Tuning a nanobody against a DUF1934 protein

The target was a DUF1934 domain-containing protein from Cohnella, possibly just one domain of the full protein. Its binding site lay mostly on beta strands, with a few loop residues, and mixed aromatic and aliphatic side chains with polar and charged ones.

Target sequence: MQEQQGNSSKASVRIMLDSTADGEKLSRTMNGEWYYRNNGIYVKYTEVDEGNSVRTLVSWKDGALKVTRRGDAESEQTFALGSRLPGYYSNGQVRLNLDTETTLLRVVADTLPGMDEASDPQPALPLLLEWHYTLWSAEEPAGTFIVRLYAERCEDEAASEAETNQGGTQS

Starting nanobody: QVQLQESGGGLVQAGGSLRLSCAASGSTFGTLFMTWYRQAPGKQREWVATMALSGKLTYASSVEGRFTLSRDNAKNTVYLQMNSLKPEDTAVYYCNLEPPFGQYWGQGTQVTVSS

Backbone model:
């Protein structure tokens, strides 16, 4: 039936990404896009740092969270609670095969009705994704990580700036 | 937050040697790659060498046999030994540290090789 079509959504989002690697914290904020499609939640964003650019897609579907990175760094990681799954990282010159063992995986989102009235409710914004994992190089642990991704709807910058009377173009 | 500080750059005559250091503040556990890049004025940044978590060392063909990576775990420092330097090695050298999320960059150290 047509439930998948009624469940397609997208929005511009402000993303706050907090990660902890063996106690060392890193926090970043960026703008990105949120999608809901085919019962999956997708968040994508680009990080630019010192001329490097990395595009990231984070997805939640079928009980698994997947993180895919492309550009000046490349990786694919899959996280499923209680599972140790294969993945890799590459800087374009060297590839590492590393497993992720997921010890916590949590998704919190508001729920909205689907686009037609027969559709199941679909997840909405704001969105919190949280996962904890151990990274394995063969049989040796290579670190313990906590990641939180918070995404909230943000207004178009042009619309917001027009409201604030920027640049002499406001009527 | 991890911060990187490069040192050891300077002016040297062709055929000489320099050792660059990249010292990290804070914990670097979970670091997957430590990489040296360089950038000459008006040119794109160039990959020089990578030390991977596995211990694998890789080098750009332009420096292989002349440059050597090493580390001192007690000092949380990675080194780039540069031998047989050529004027073409003149550049700002940057240290990069890549954990699973994000990247860290130093501010660079100038290496100038005079003919």
């Amino acid at each position: 039936m047509q439930e998948q079509q009624g469940n397609s959504s997208k929005a511009s989002v402000r993303i706050m990404l907090d990660s902890t690697a063996d106690g060392e914290k890193l926090s970043r904020t960026m703008n990105g896009e949120w999608y809901y499609r085919n019962n999956g939640i997708y968040v994508k964003y680009t990080e630019v740092d010192e001329g490097n650019s990395v595009r990231t897609l984070v997805s939640w579907k079928d009980g698994a969270l997947k993180v895919t990175r492309r550009g000046d760094a490349e990786s694919e990681q899959t996280f499923a609670l209680g599972s140790r799954l294969p993945g890799y990282y590459s800087n374009g010159q060297v590839r590492l095969n590393l497993d992720t063992e997921t010890t916590l995986l949590r998704v919190v989102a508001d729920t909205l009705p689907g686009m037609d009235e027969a559709s199941d409710p679909q997840p909405a914004l704001p969105l919190l994704l949280e996962w904890h994992y151990t990274l394995w190089s063969a049989e040796e642990p290579a670190g313990t990580f906590i990641v939180r991704l918070y995404a909230e709807r943000c207004e178009d910058e042009a619309a917001s700036e027009a409201e604030t009377n920027q640049g002499g173009t406001q009527s | 937050q991890v911060q990187l500080q490069e040192s050891g750059g300077g002016l040297v005559q062709a055929g000489g040697s320099l050792r660059l250091s990249c010292a990290a503040s804070g914990s670097t556990f979970g670091t997957l790659f430590m990489t040296w890049y360089r950038q000459a004025p008006g040119k794109q940044r160039e990959w020089v060498a990578t030390m991977a978590l596995s211990g694998k060392l890789t080098y750009a063909s332009s420096v292989e046999g002349r440059f050597t990576l090493s580390r001192d775990n007690a000092k949380n420092t990675v080194y780039l030994q540069m031998n047989s330097l050529k004027p073409e090695d003149t550049a700002v050298y940057y240290c990069n540290l890549e954990p699973p999320f994000g990247q860290y960059w130093g501010q660079g150290t100038q290496v100038t090789v005079s003919s």

Residues are numbered sequentially along each chain, not by an antibody scheme. All structures and binding effects here came from computation rather than experiment.

In the starting model, the binder's CDR1 and CDR2 loops met the target between Y89 and L96, while CDR3 reached target residues including V67, R69 and F145. Each step mutated the best design so far, the incumbent, and was compared with it.

Step 1, F101D in CDR3, was expected to reduce affinity sharply. The phenylalanine had rested against target V67, W131 and V147, whereas the aspartate variant could not be placed reliably. A short, charged side chain was probably a poor match for those hydrophobic neighbours, and the starting design stayed.

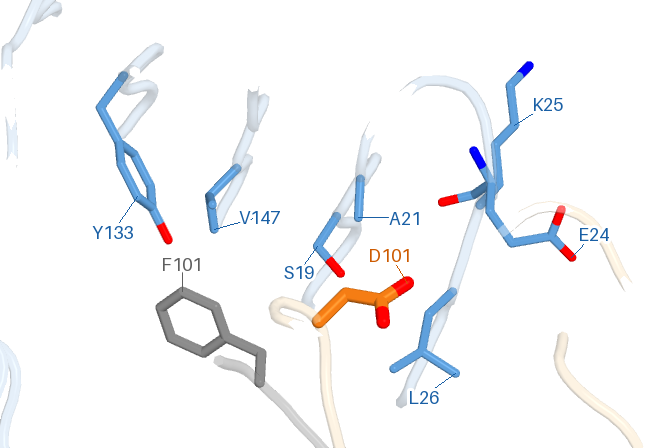
F101D laid onto the earlier pose near target A21, L26, Y133 and V147, with the old side chain gray, the new one orange and target residues blue. Here and below, any dashes link polar atoms that lie close in one sampled model; some don't hold up in repeat predictions, and the text doesn't count them.

Step 2, P99L in CDR3, was expected to enhance affinity and became the incumbent. Neither residue made steady contact with the target. However, binder F101 traded target V67 and V147 for A21 and L26, and binder L32 gained target L96. Proline restricts the backbone, so replacing it may have let the loop settle differently.

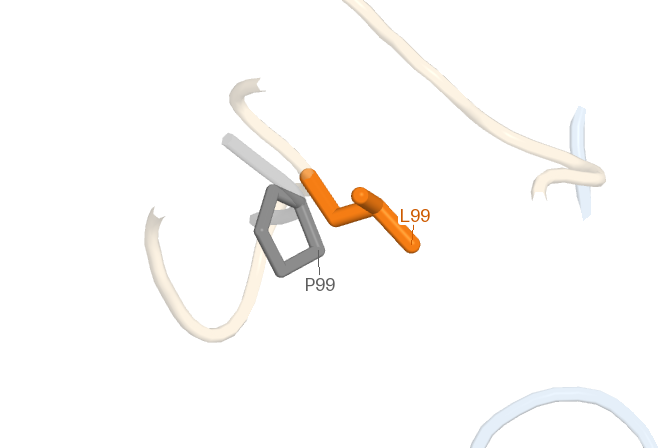
P99L, with no target residue close enough to be drawn.

In step 3, P100Y brought a large predicted reduction in affinity. This CDR3 proline had nestled against target Y89 and F145. Tyrosine kept Y89 and a backbone hydrogen bond to target R69, but exchanged F145 for the polar Q77. The compact proline ring probably fitted the aromatic surface better.

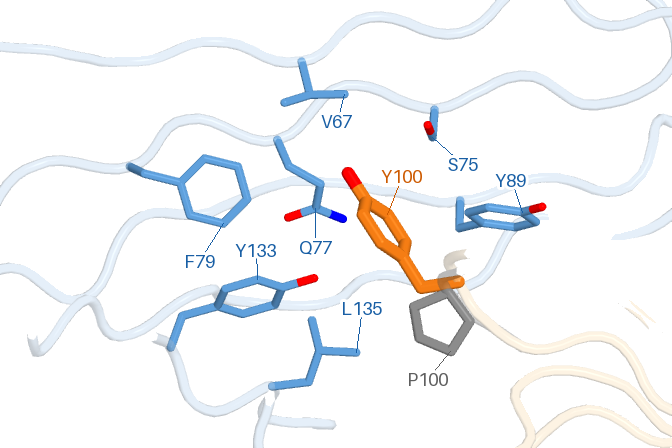
P100Y among target V67, Q77, F79, Y89 and Y133.

Step 4, F101E, was expected to reduce affinity. Glutamate preserved contact with target S19 and a backbone hydrogen bond to R28, but lost A21, L26 and F145. As with aspartate, the likely cost was putting a charge where a ring had covered nonpolar surface.

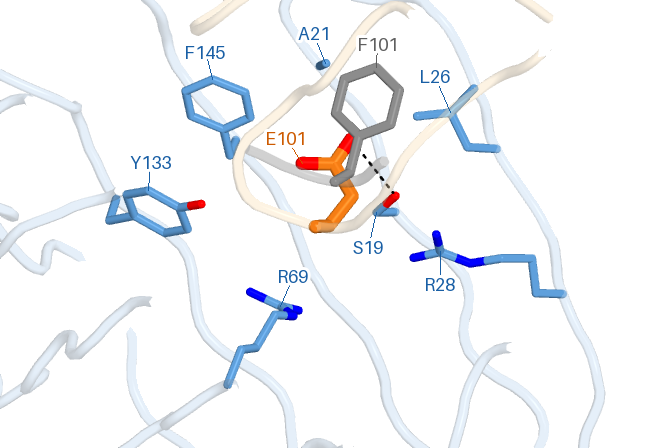
F101E near target S19, A21, L26, R28 and F145.

Predicted affinity fell with F33M, the CDR1 mutation of step 5. Phenylalanine had spanned target Y89, S90, N91, V94 and L96. Methionine reached all but S90, while binder L32 and L53 lost their hold on target L96. A flexible hydrophobic chain apparently could not fully replace a flat ring.

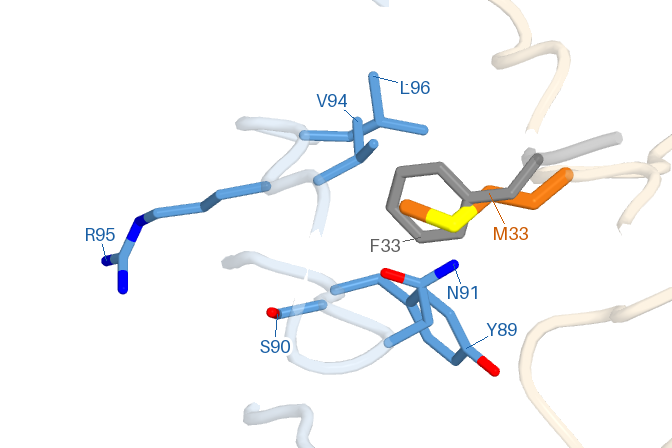
F33M beside target Y89, S90, N91, V94 and L96.

Step 6 introduced T58F in CDR2, which was expected to reduce affinity. Both side chains touched only target V94, so the ring found no new partner, and binder L32 and L53 again parted from target L96. The added bulk may have disturbed the surrounding fit.

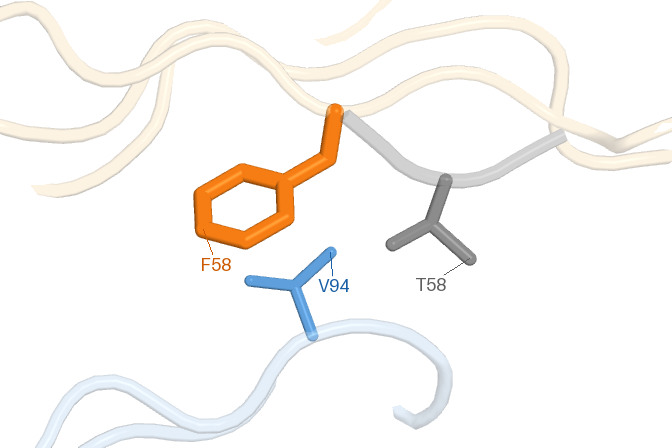
T58F next to target V94.

For step 7, F33Y, the expected reduction in affinity was large. Tyrosine formed hydrogen bonds to the backbone of target Y89 and V94, but no longer lay against S90 and N91. The binder shifted, and its T35 and T50 lost their hydrogen bonds to target N91. Accommodating the extra hydroxyl seems to have cost more than the new bonds returned.

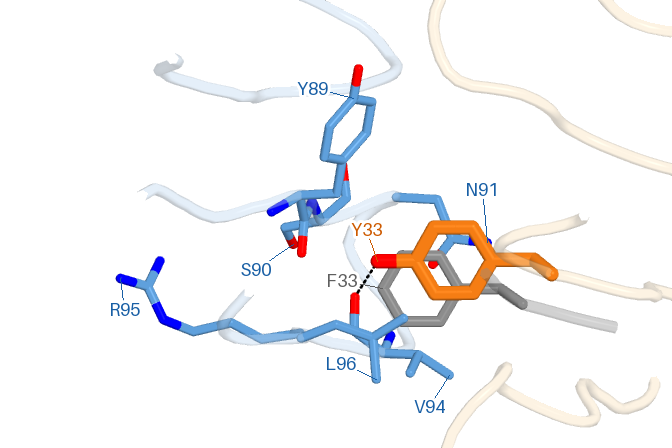
F33Y with target Y89, S90, N91, V94 and L96.

F33R, in step 8, was expected to reduce affinity severely. The ring's broad contact gave way to a model with no dependable binding position. Arginine is long, charged and costly to bury, which probably made it unsuitable beside target Y89, V94 and L96.

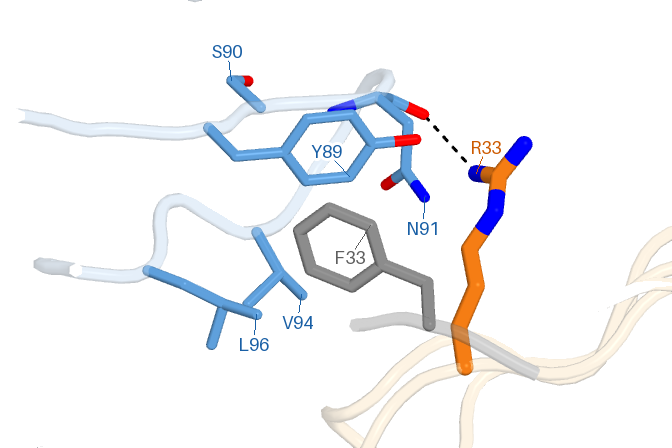
F33R and target residues Y89, N91, V94 and L96.

Step 9, F29Y in CDR1, left predicted affinity about the same. Phenylalanine had touched target D22, A142 and G143. Tyrosine swapped A142 for A21 and added a hydrogen bond to the backbone of target T144. That bond may only have replaced one to water, and the mutation was not kept.

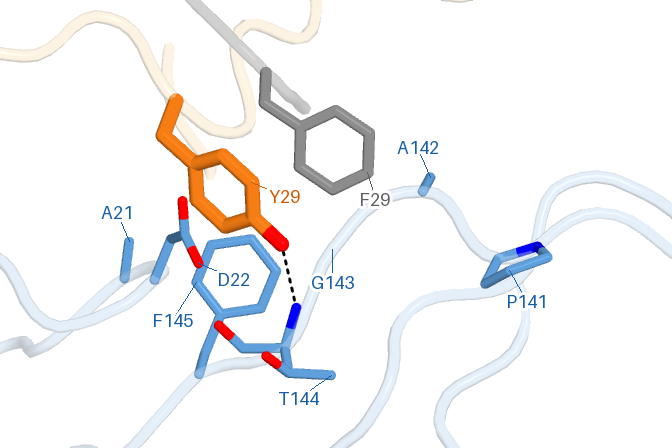
F29Y near target A21, D22, A142, G143 and T144.

Little change in affinity was expected from step 10, G102V in CDR3. Glycine had grazed target R69, whereas valine leaned on target L26. Meanwhile binder F101 lost target A21 and L26, so the gain and loss may have cancelled. The incumbent stood.

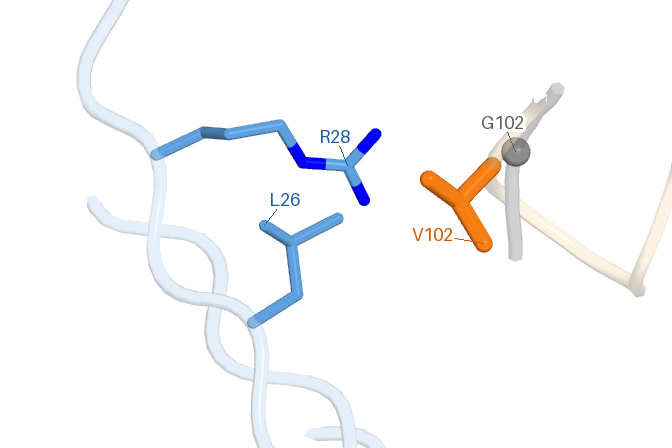
G102V beside target L26 and R28.

Step 11, F29L, was also predicted to be roughly neutral and was not retained. Leucine held on to target D22 but gave up A142 and G143. Together with F29Y, this suggested that the exact contacts at this position mattered little.

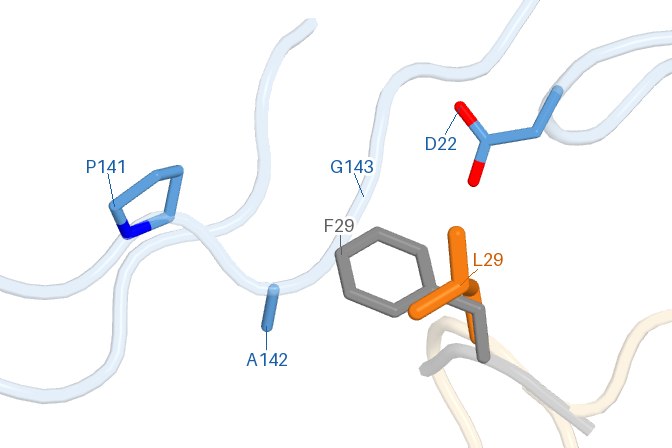
F29L near target D22, P141, A142 and G143.

In step 12, F33T was expected to reduce affinity greatly. Threonine only brushed target Y89 and L96, leaving most of the ring's former surface uncovered. The binder moved, and its T35 lost the hydrogen bond to target N91. A new salt bridge from binder E98 to target R69 did not rescue a side chain that was probably too small.

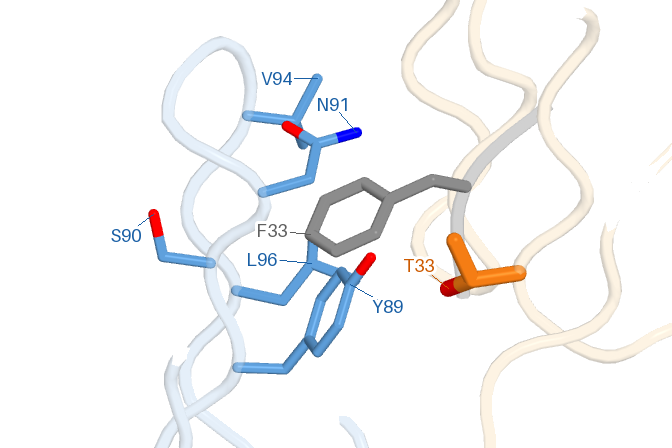
F33T facing target Y89, N91, V94 and L96.

Step 13, T35D in CDR1, caused a steep drop in predicted affinity. Threonine had formed a hydrogen bond with target N91, and with aspartate no trustworthy arrangement of the complex emerged. A carboxylate cannot donate a hydrogen bond as a hydroxyl can, and burying its charge here was probably expensive.

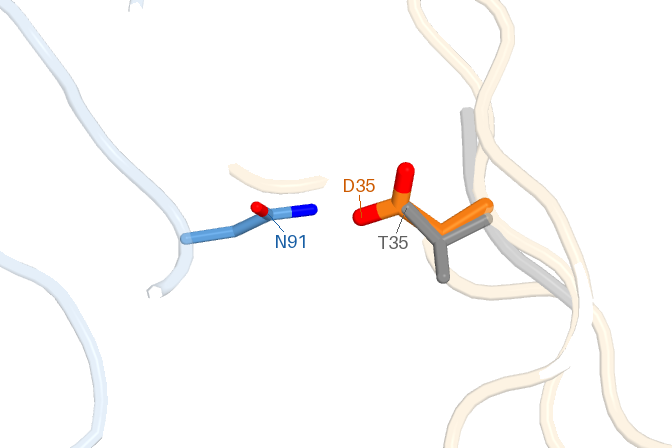
T35D laid onto the earlier pose beside target N91.

With S54W in step 14, affinity was expected to stay about level. The CDR2 serine had skimmed target L96, while tryptophan reached target L98 and S137. The contacts did not explain why the extra packing brought no benefit, and serine stayed.

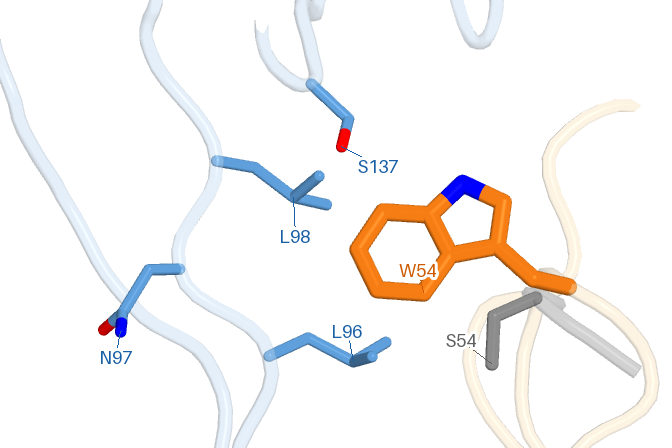
S54W, with the old binder laid onto the new pose, near target L96, L98 and S137.

Step 15, T58A, was expected to enhance affinity, making P99L+T58A the incumbent. Threonine had pressed against target V94, while alanine made only glancing contact with Q93 and V94. Elsewhere, binder S27 gained hydrogen bonds to target D22 and E24, and binder V2 regained E24. Binder T35 lost its bond to target N91, and binder F101 left target A21 and L26. Given the result for T58F, less bulk here may have let the binder seat itself better.

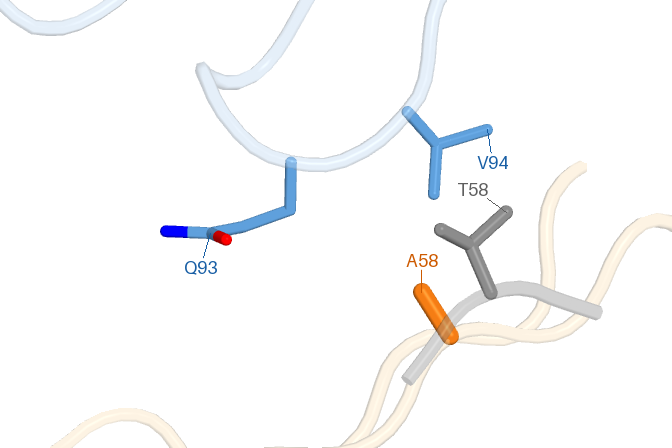
T58A beside target Q93 and V94.

Step 16, S54Y, was expected to reduce affinity and was dropped. Tyrosine replaced serine's faint contact with target L96 by packing against S137 and E140. Binder T35 recovered its bond to target N91, but the contacts just gained by binder V2 and S27 disappeared. That trade may have been unfavourable, although size alone was an unlikely cause, since tryptophan had been tolerated on the previous incumbent.

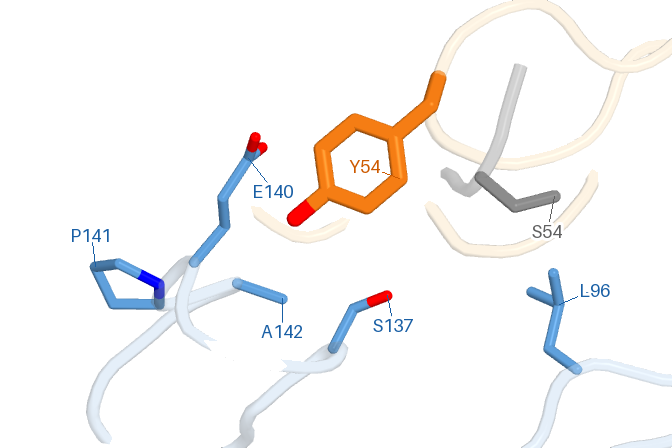
S54Y near target L96, S137 and E140.

The best design overall was P99L+T58A, which was expected to enhance affinity greatly over the start and had a confidently modelled interface.

Final nanobody: QVQLQESGGGLVQAGGSLRLSCAASGSTFGTLFMTWYRQAPGKQREWVATMALSGKLAYASSVEGRFTLSRDNAKNTVYLQMNSLKPEDTAVYYCNLELPFGQYWGQGTQVTVSS

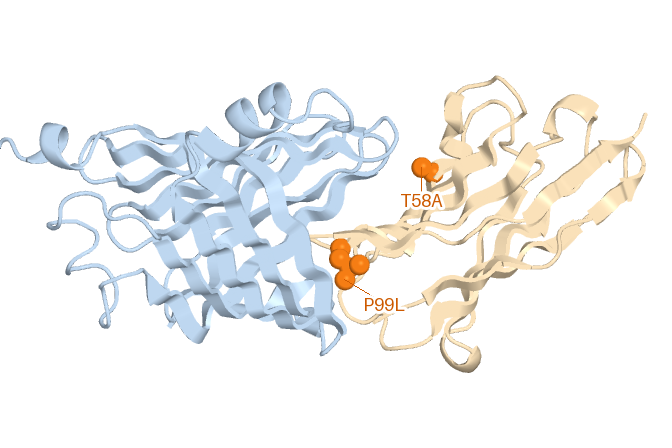
The whole final complex, with the target pale blue, the binder pale orange and the P99L+T58A side chains as orange spheres.

The predictions favored a binder that covered the target's Y89, V94 and L96 with hydrophobic side chains. Binder F33 was central, and flexible, smaller, hydroxylated and charged replacements all fared worse. Binder L32, A52 and L53 packed on the same patch, while binder T50 hydrogen-bonded to target N91. In CDR3, the models preferred the compact P100 to tyrosine against target Y89 and F145. They also preferred F101 to either acid, with its ring finally lying against target V67, W131 and V147.

Around that core, the predictions favored leucine over proline at binder position 99 and a small side chain at 58, although neither made much direct contact. Binder position 29 accepted tyrosine or leucine, 102 accepted valine, and large aromatics at 54 offered no gain. The changes to avoid were charges at binder positions 33, 35 and 101 and bulky rings at 58 and 100. New hydrogen bonds or salt bridges did not make up, in these models, for losing the fit of F33.